# Nanobody mutations against a Nonomuraea anti-sigma factor antagonist

The target was an anti-sigma factor antagonist from Nonomuraea.

Target sequence: MPRLRLAHQQLPGVTVIAVIGEMDAANRAQLEAYIAEVQPAPPGRLVFDLSEVPFMDSSGLHVLLTCATNCLKDGGAVHLAAVQRMPARLFELTGVMVHVPVHDTVESAITAALAS

Starting nanobody, numbered sequentially: QVQLVESGGGLVQPGGSLRLSCVASGFSFSSSDGDIGGWFRQAPGKEREGLSLIIDGSDAYTSYSDSVKGRFTISRDNAKNTVYLQMNSLKPEDTAVYYCVAVNAVRGGFSDYWGQGTQVTVSS

The predicted pose of the binder on its target:
């Protein structure tokens, strides 16, 4: 089974979290703990780099949406970037883009996050 | 065979309320796999609009589009394998066919299921 790997970069005004591997129930707690560890104090602007995420189930989606809701409540925002075909189809079927902005590239997500 | 059946639609006056139900068979909303339930609607001549979604069991995540937030509430009843949409303060612009969707995403793929739809008409 592929292991989930996580990395982050603190930029002025935005935190970028890179997720590498599948996002599912087996690693949900690992992802939640990492976000909590690296998330800036409110208000926080987060970009998730999903370029290396080939698969996501409802547990993975739940983590991202919960993070987005919490950030919005605190005056921040979450942006998703570089979504692969399989997770993108999940987003389409569930209407995720109504709730969280999705960008083709990490660079455009960072630009959007800084403009908000 | 998986089947989703919506009910509870109908004609209602502006300001009224309706409760839509989506009963699943051959599929469980309370699955430990964290299945996703949702509601979409489509008005004549418009694209289908996502309204609300509910994820995971009794500690469910719920969210709403801006167009219905504060007026509509999604919920579920595990004993009846049913997802609900409580619609309050209905407006003529809420007139549409309402669809229930269920999505199960597992390693190697996912499956999506849609109901046949139930008509909601808000008119004086």
């Amino acid at each position: 089974m592929p292991r989930l790997r996580l990395a982050h970069q603190q930029l002025p005004g935005v935190t970028v979290i890179a997720v590498i591997g599948e996002m599912d129930a087996a690693n949900r707690a690992q992802l939640e703990a990492y976000i909590a560890e690296v998330q800036p104090a409110p208000p926080g602007r987060l970009v998730f780099d999903l370029s290396e995420v080939p698969f996501m189930d409802s547990s993975g989606l739940h983590v991202l949406l919960t993070c987005a809701t919490n950030c919005l409540k605190d005056g921040g925002a979450v942006h998703l970037a570089a979504v692969q075909r399989m997770p993108a189809r999940l987003f389409e079927l569930t209407g995720v883009m109504v709730h969280v902005p999705v960008h083709d590239t990490v660079e455009s997500a960072i630009t959007a996050a800084l403009a908000s | 065979q998986v089947q989703l059946v919506e009910s509870g639609g109908g004609l209602v006056q502006p300001g009224g309320s309706l409760r839509l139900s989506c009963v699943a068979s051959g599929f469980s909303f309370s699955s430990s796999d964290g299945d996703i339930g949702g509601w979409f609607r489509q008005a004549p001549g418009k694209e289908r609009e996502g309204l609300s979604l509910i994820i995971d069991g009794s500690d469910a995540y719920t969210s709403y589009s801006d167009s219905v937030k504060g007026r509509f509430t999604i919920s579920r009843d595990n004993a009846k394998n049913t997802v609900y949409l409580q619609m309050n303060s209905l407006k003529p612009e809420d007139t549409a066919v309402y669809y229930c969707v269920a999505v199960n995403a597992v390693r190697g793929g996912f499956s999506d299921y849609w109901g046949q739809g139930t008509q909601v008409t808000v008119s004086s």

All structures and changes in binding were computed by a model assessing predicted interfaces, and none was measured.

## The CDR1 and CDR2 contacts

The first candidate carried Leu53Gln in the nanobody's CDR2, where leucine rested against target Thr94. Predicted affinity fell, and the starting design remained the running best. The model could not place the mutant reliably, so a need for nonpolar character here was only an inference.

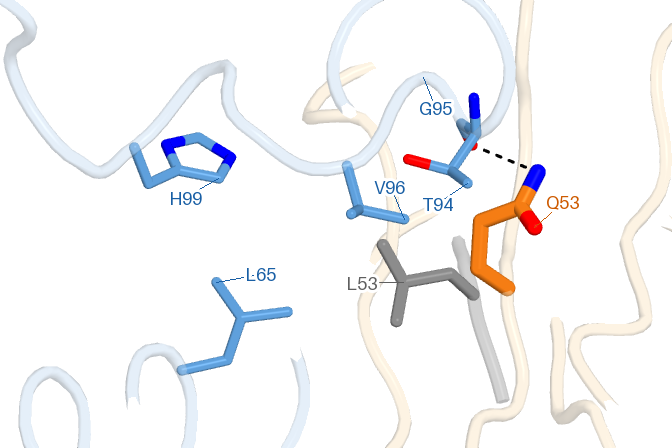
Leu53Gln, with the old side chain in gray, the new one in orange, and target residues including Thr94, Val96 and His99 in blue. Each close-up shows one of several predicted models, with close polar atoms joined by dashes; the text follows the consensus of the predictions, so the two can differ.

The next candidate combined Asp33His, Ile55Ser and Asp112Met. Asp33 had a backbone hydrogen bond with target Ser58, Ile55 lay against target Leu61 and His62, and Asp112 touched target Leu93. The combination was far inferior by the score and was dropped. No dependable binding geometry emerged. Shrinking Ile55 may have removed useful packing, but its effect was not isolated.

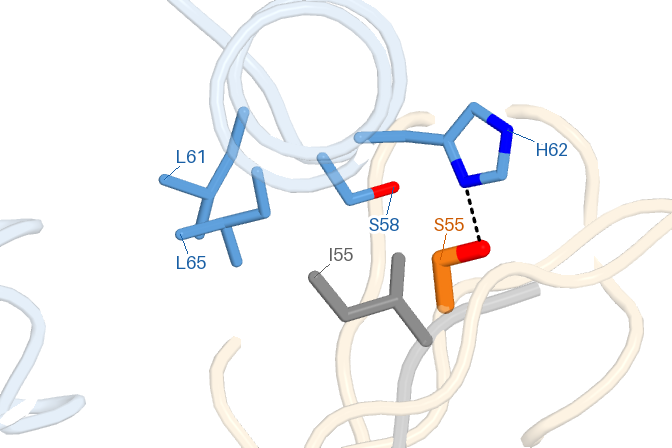
Ile55Ser beside target Ser58, Leu61, His62 and Leu65.

Asp33Asn alone removed the charge from a residue bonded to target Ser58. It was predicted to be harmless, though it was not kept. The backbone hydrogen bond survived, suggesting that the charge mattered little.

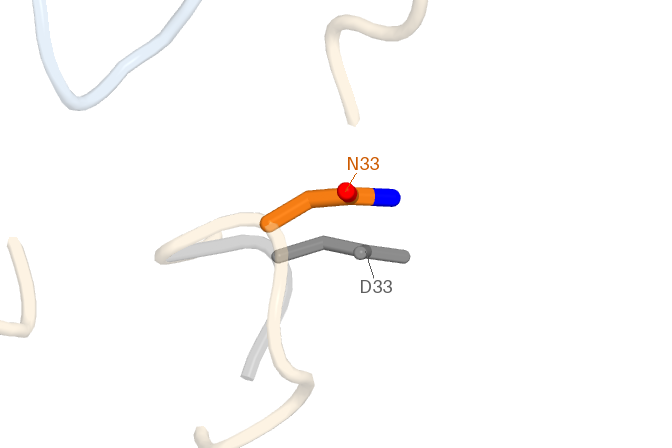
Asp33Asn, with no target residue near enough to be drawn.

Ile36Gln and Ala105Arg came together. Ile36 had contacted target Ser58 and Thr94, and Ala105 sat against target Asp57. The pair underperformed in silico and was discarded. Its placement was too uncertain to reveal contacts; lost hydrophobic packing and crowding by arginine were both plausible causes.

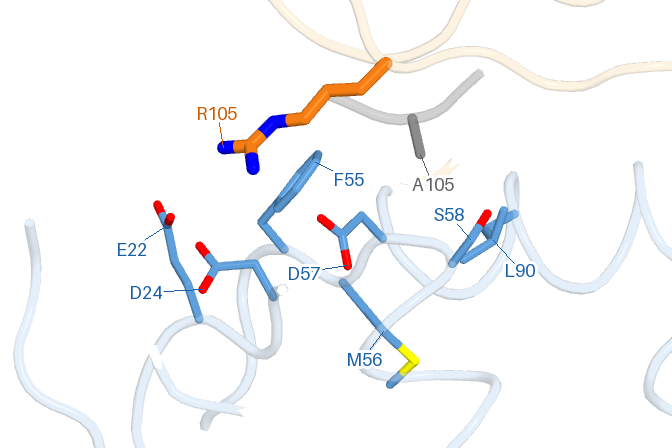
Ala105Arg near target Glu22, Phe55, Asp57 and Ser58.

Gly34His added a side chain where glycine shared a backbone hydrogen bond with target Ser58. Predicted affinity held steady, leaving the running best unchanged. His34 kept the bond and reached target Asp57. Binder Phe40 gained contact with target Gly95 while binder Leu53 lost target Thr94, so gains and losses may have cancelled.

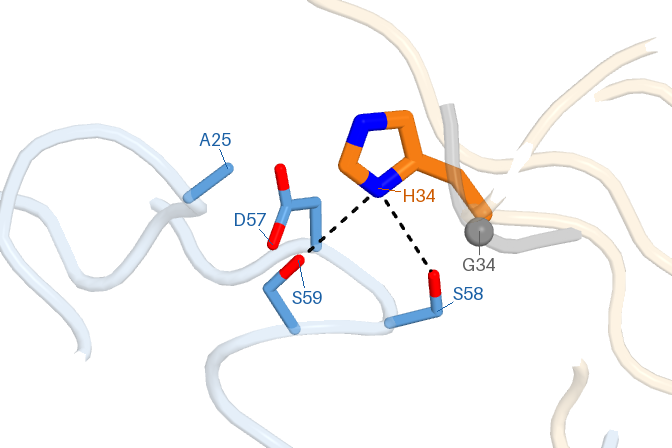
Gly34His beside target Ala25, Asp57, Ser58 and Ser59.

## CDR3 and the patch around target Met86

Gly108Lys and Phe110Tyr changed CDR3. Gly108 had no lasting contact, while Phe110 lay against target Met86 and Arg89. This candidate was superior by the score and became the running best. Tyr110 kept those contacts, added target Phe55 and Leu90, and hydrogen-bonded to the backbones of target Met56 and Met86. Lys108 only grazed target Met86, and binder Asp112 gained a salt bridge to target Arg89. A hydroxyl anchoring the ring in a largely hydrophobic patch was a plausible explanation, although neither mutation was tested alone.

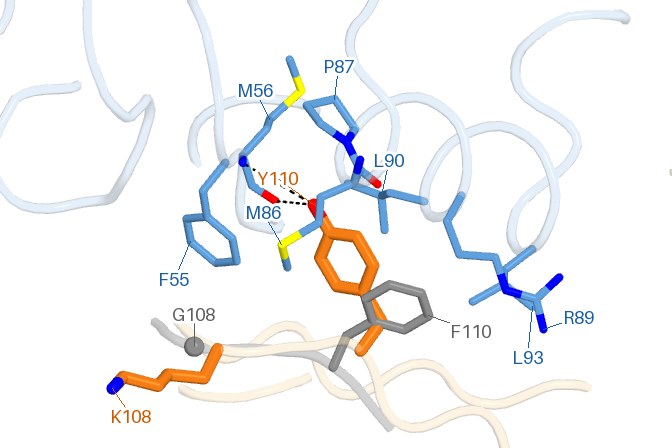
Phe110Tyr and Gly108Lys with target Phe55, Met56, Met86, Arg89 and Leu90.

Asp35Leu, Asp56Tyr and Tyr110Trp followed. Asp35 had hydrogen-bonded to target Ser58, Asp56 brushed target His62, and Tyr110 occupied the patch around target Met86. The result was about level with the running best by the score and was not retained. Leu35 and Tyr56 made no persistent contacts, and Trp110 touched target Met86, Arg89 and Leu93 without tyrosine's hydrogen bonds. Binder Asp112 lost its salt bridge, but a new one between binder Asp59 and target Arg28 may have helped offset the losses.

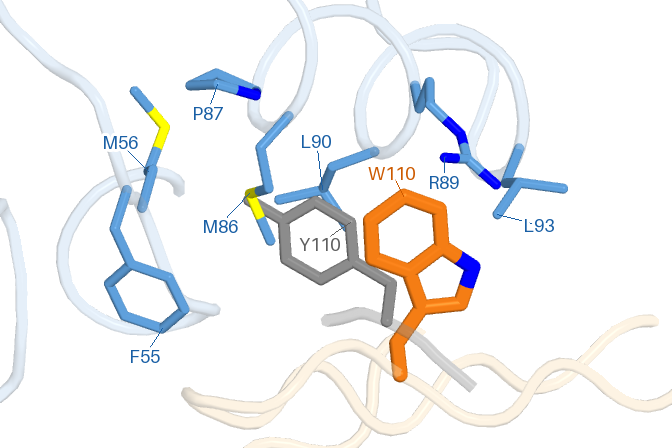
Tyr110Trp among target Met56, Met86, Arg89 and Leu93.

## CDR2 and CDR3 along the target helices

Tyr61Ile replaced a CDR2 ring that lay along target His62, Leu65 and Thr66 and hydrogen-bonded to target Thr69. Predicted affinity rose, and the mutation joined the running best. Ile61 retained the packing without the hydrogen bond. Binder Asp59 gained a salt bridge to target Arg28, while binder Asp112 lost its bridge to target Arg89. The smaller hydrophobic side chain perhaps let CDR2 settle more comfortably against the helix.

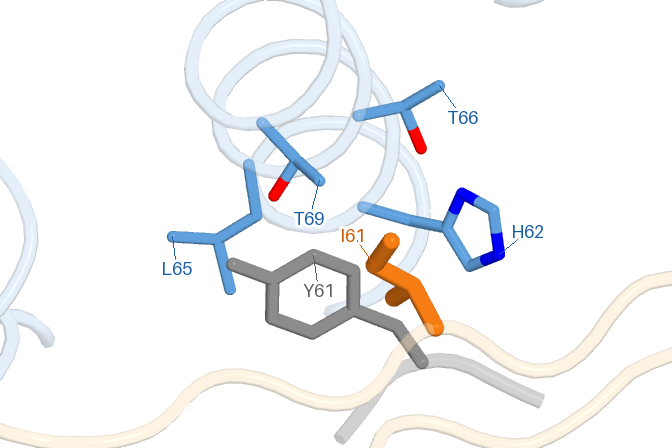
Tyr61Ile against target His62, Leu65, Thr66 and Thr69.

Leu53Asn was paired with Tyr110Ile. Leu53 had touched target Thr94 and His99, and Tyr110 supplied packing and hydrogen bonds around target Met86. By the model, this candidate was far less likely to bind, and it was set aside. Asn53 bonded to the backbone of target Thr94, while Ile110 lost target Phe55 and tyrosine's hydrogen bonds. Binder Val103 and Ala105 also parted from target Thr94 and Asp57, respectively. Poorer packing at either mutated site could have contributed.

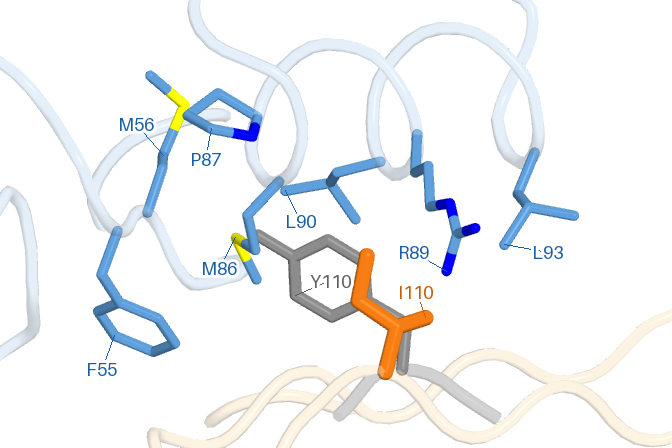
Tyr110Ile among target Phe55, Met86, Arg89 and Leu90.

Asp33Pro, Gly57Thr and Ser58Gly altered binder residues that had no stable target contact at this stage. The trio outperformed the running best in silico and replaced it. Thr57 hydrogen-bonded to target Arg28 and binder Tyr110 reached target Leu93, although binder Arg107 lost its salt bridge to target Asp24. Pro33 and Gly58 still lacked lasting contacts. The new bond or altered loop shapes might have explained the gain.

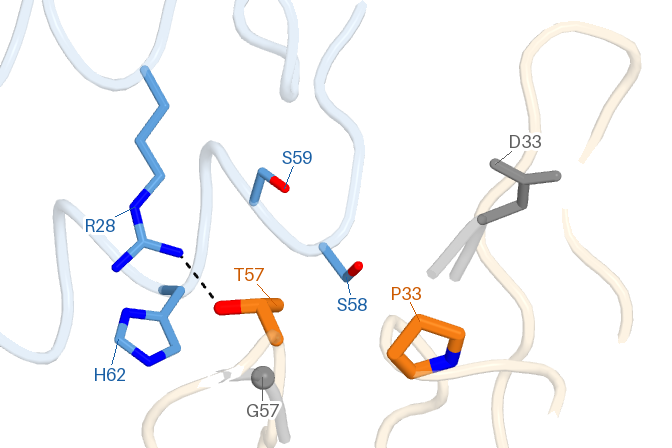
Gly57Thr and Asp33Pro with target Arg28, Ser58, Ser59 and His62.

## The surfaces around target Arg28, His62 and Glu22

Asp59Gly, Ala60Ile and Ala105Thr were made together. Asp59 had formed a salt bridge with target Arg28 and hydrogen bonds with target His62. Ala60 skimmed that histidine, and Ala105 touched target Asp57. The set was predicted to be harmless but was not adopted. Gly59 kept only the backbone bond to target His62, and Ile60 remained peripheral. Thr105 added a bond to the backbone of target Ser58, and binder Thr57 gained a backbone bond with target Arg28, possibly compensating. Binder Lys108 took over from Arg107 in pairing with target Glu22.

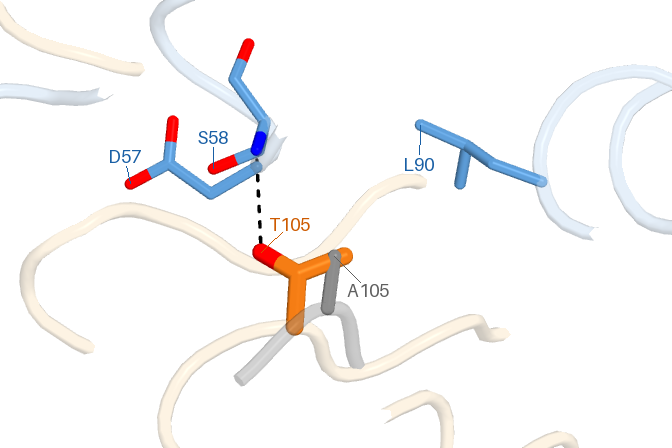
Ala105Thr beside target Asp57, Ser58 and Leu90.

Val106Ser changed a CDR3 residue in glancing contact with target Phe55. Predicted affinity hardly moved, and valine stayed. Serine's contact was equally faint, consistent with a tolerant position, and binder Arg107 regained its bridge to target Asp24 without evident benefit.

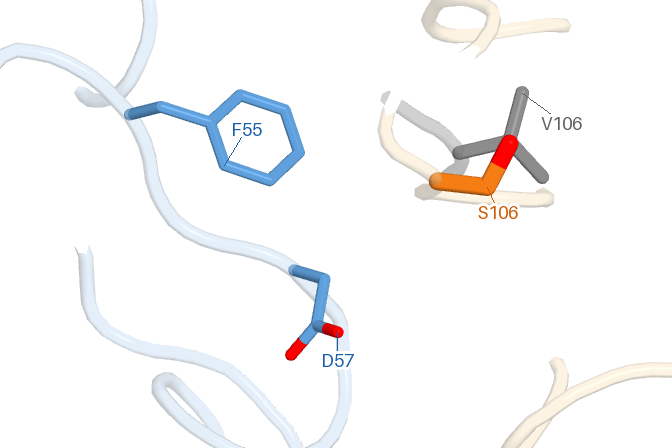
Val106Ser near target Phe55 and Asp57.

Asp59Gly returned alongside Ser111Tyr. Asp59 had engaged target Arg28 and His62, whereas Ser111 had no regular partner. The pair was predicted to be harmful and was rejected. Gly59 again kept only its backbone bond, and Tyr111 found no partner. Binder Ile61 lost target Leu65, and binder Tyr110 lost target Leu93 and its bond to target Met86. Because Asp59Gly had been tolerated in other company, the cause might have been missing compensation or Tyr111 disturbing its neighbor.

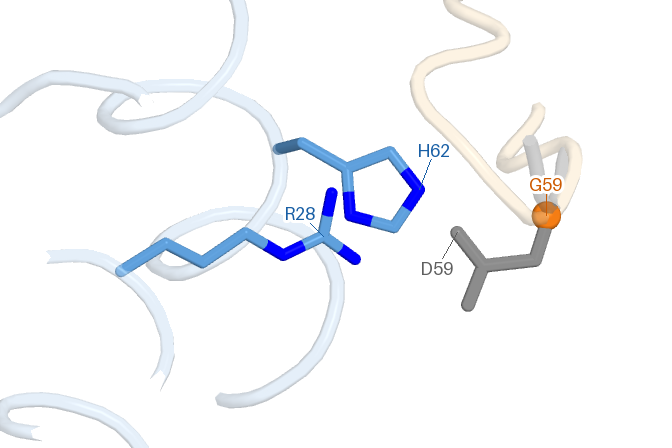
Asp59Gly facing target Arg28 and His62.

Another candidate carried Thr57Asp, Ile61Tyr and Asp112Val. Thr57 had bonded to target Arg28, Ile61 lay along target His62, Leu65 and Thr66, and Asp112 touched target Leu93. Predicted affinity fell sharply, so the running best stood. The new aspartate paired with target Arg28 and bonded to target His62, Tyr61 bonded to target Leu65 and Thr69, and Val112 still touched target Leu93. However, binder Phe40, Leu53 and Ser65 lost target Gly95, Thr94 and Val98, respectively. The added polar contacts may have come at the expense of neighboring packing.

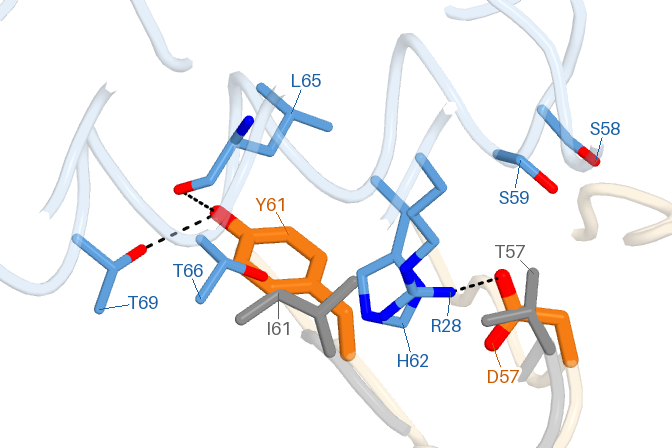
Ile61Tyr and Thr57Asp with target Arg28, His62, Leu65 and Thr69.

Ile55Trp, Ile61Ser and Arg107Asn came next. Ile55 had nestled against target Ser58, Leu61 and His62, Ile61 lay further along that helix, and Arg107 paired with target Glu22. This candidate underperformed badly in silico and was dropped. Trp55 contacted target His62 and Leu65 and bonded to the histidine, Ser61 merely brushed it, and Asn107 disengaged. Since binder Lys108 picked up target Glu22, disrupted helix packing seemed the likelier cause, though this was not isolated.

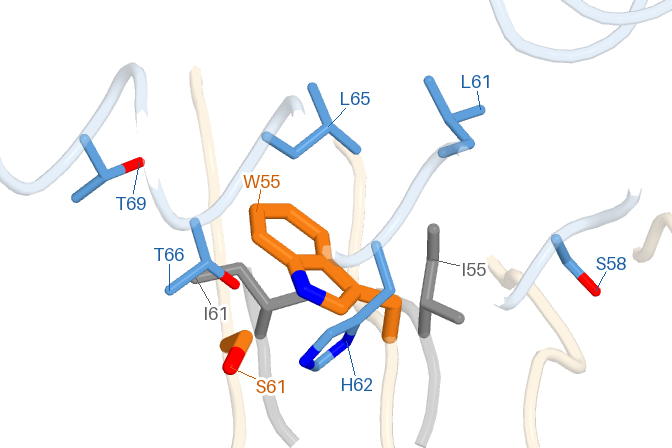
Ile55Trp and Ile61Ser along target Ser58, Leu61, His62, Leu65 and Thr66.

Thr62Asn, Arg107Lys and Asp112Arg were combined. Thr62 had grazed target Thr69, Arg107 paired with target Glu22, and Asp112 rested on target Leu93. By the model, binding was about as likely as before, and the mutations were not kept. Asn62 made no stable contact, Lys107 preserved the salt bridge and touched target Phe55, and Arg112 stayed on target Leu93 while bonding to its backbone. Binder Leu53 and Ile55 lost some earlier packing, perhaps balancing the gains.

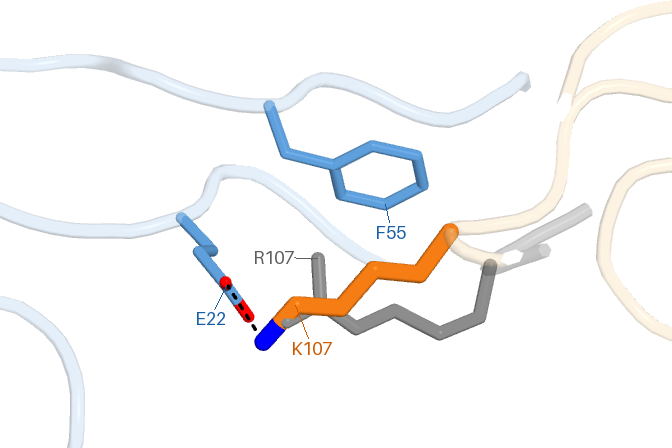
Arg107Lys beside target Glu22 and Phe55.

## The whole interface

The overall best design carried Asp33Pro, Gly57Thr, Ser58Gly, Tyr61Ile, Gly108Lys and Phe110Tyr. It was far superior to the start by the score, and its interface was predicted with confidence.

Final sequence: QVQLVESGGGLVQPGGSLRLSCVASGFSFSSSPGDIGGWFRQAPGKEREGLSLIIDTGDAITSYSDSVKGRFTISRDNAKNTVYLQMNSLKPEDTAVYYCVAVNAVRKGYSDYWGQGTQVTVSS

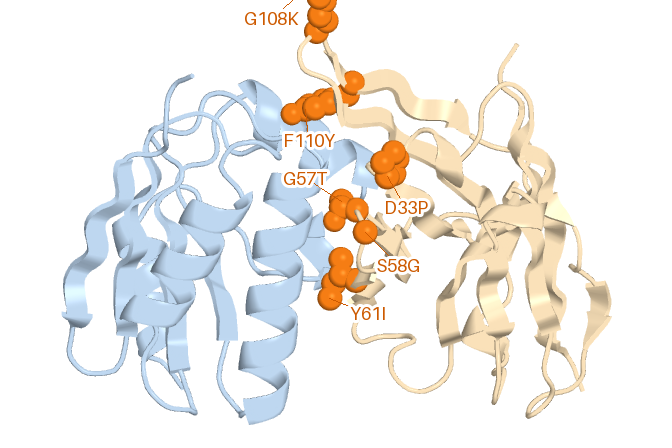
The final complex, with the target in pale blue, the binder in pale orange and the mutated side chains as orange spheres.

The predictions favored an aromatic residue at binder position 110, where tyrosine combined packing around target Met86 with backbone hydrogen bonds, and tryptophan was tolerated in one combination. They also favored medium-sized aliphatic side chains: Ile55 and Ile61 along the helix bearing target His62, and Leu53 against target Thr94, Val96 and His99. Around this core, binder Thr57 and Asp59 offered polar partners to target Arg28, and a positive CDR3 side chain met target Glu22.

Binder positions 33, 34 and 106 tolerated some change. The model disfavored candidates with polar replacements for Ile36, Leu53, Ile55 or Ile61, or without a ring at position 110, although most of that evidence came from combined mutations. It preferred isoleucine to tyrosine at position 61, and it did not reward extra hydrogen bonds gained at the expense of the packed core.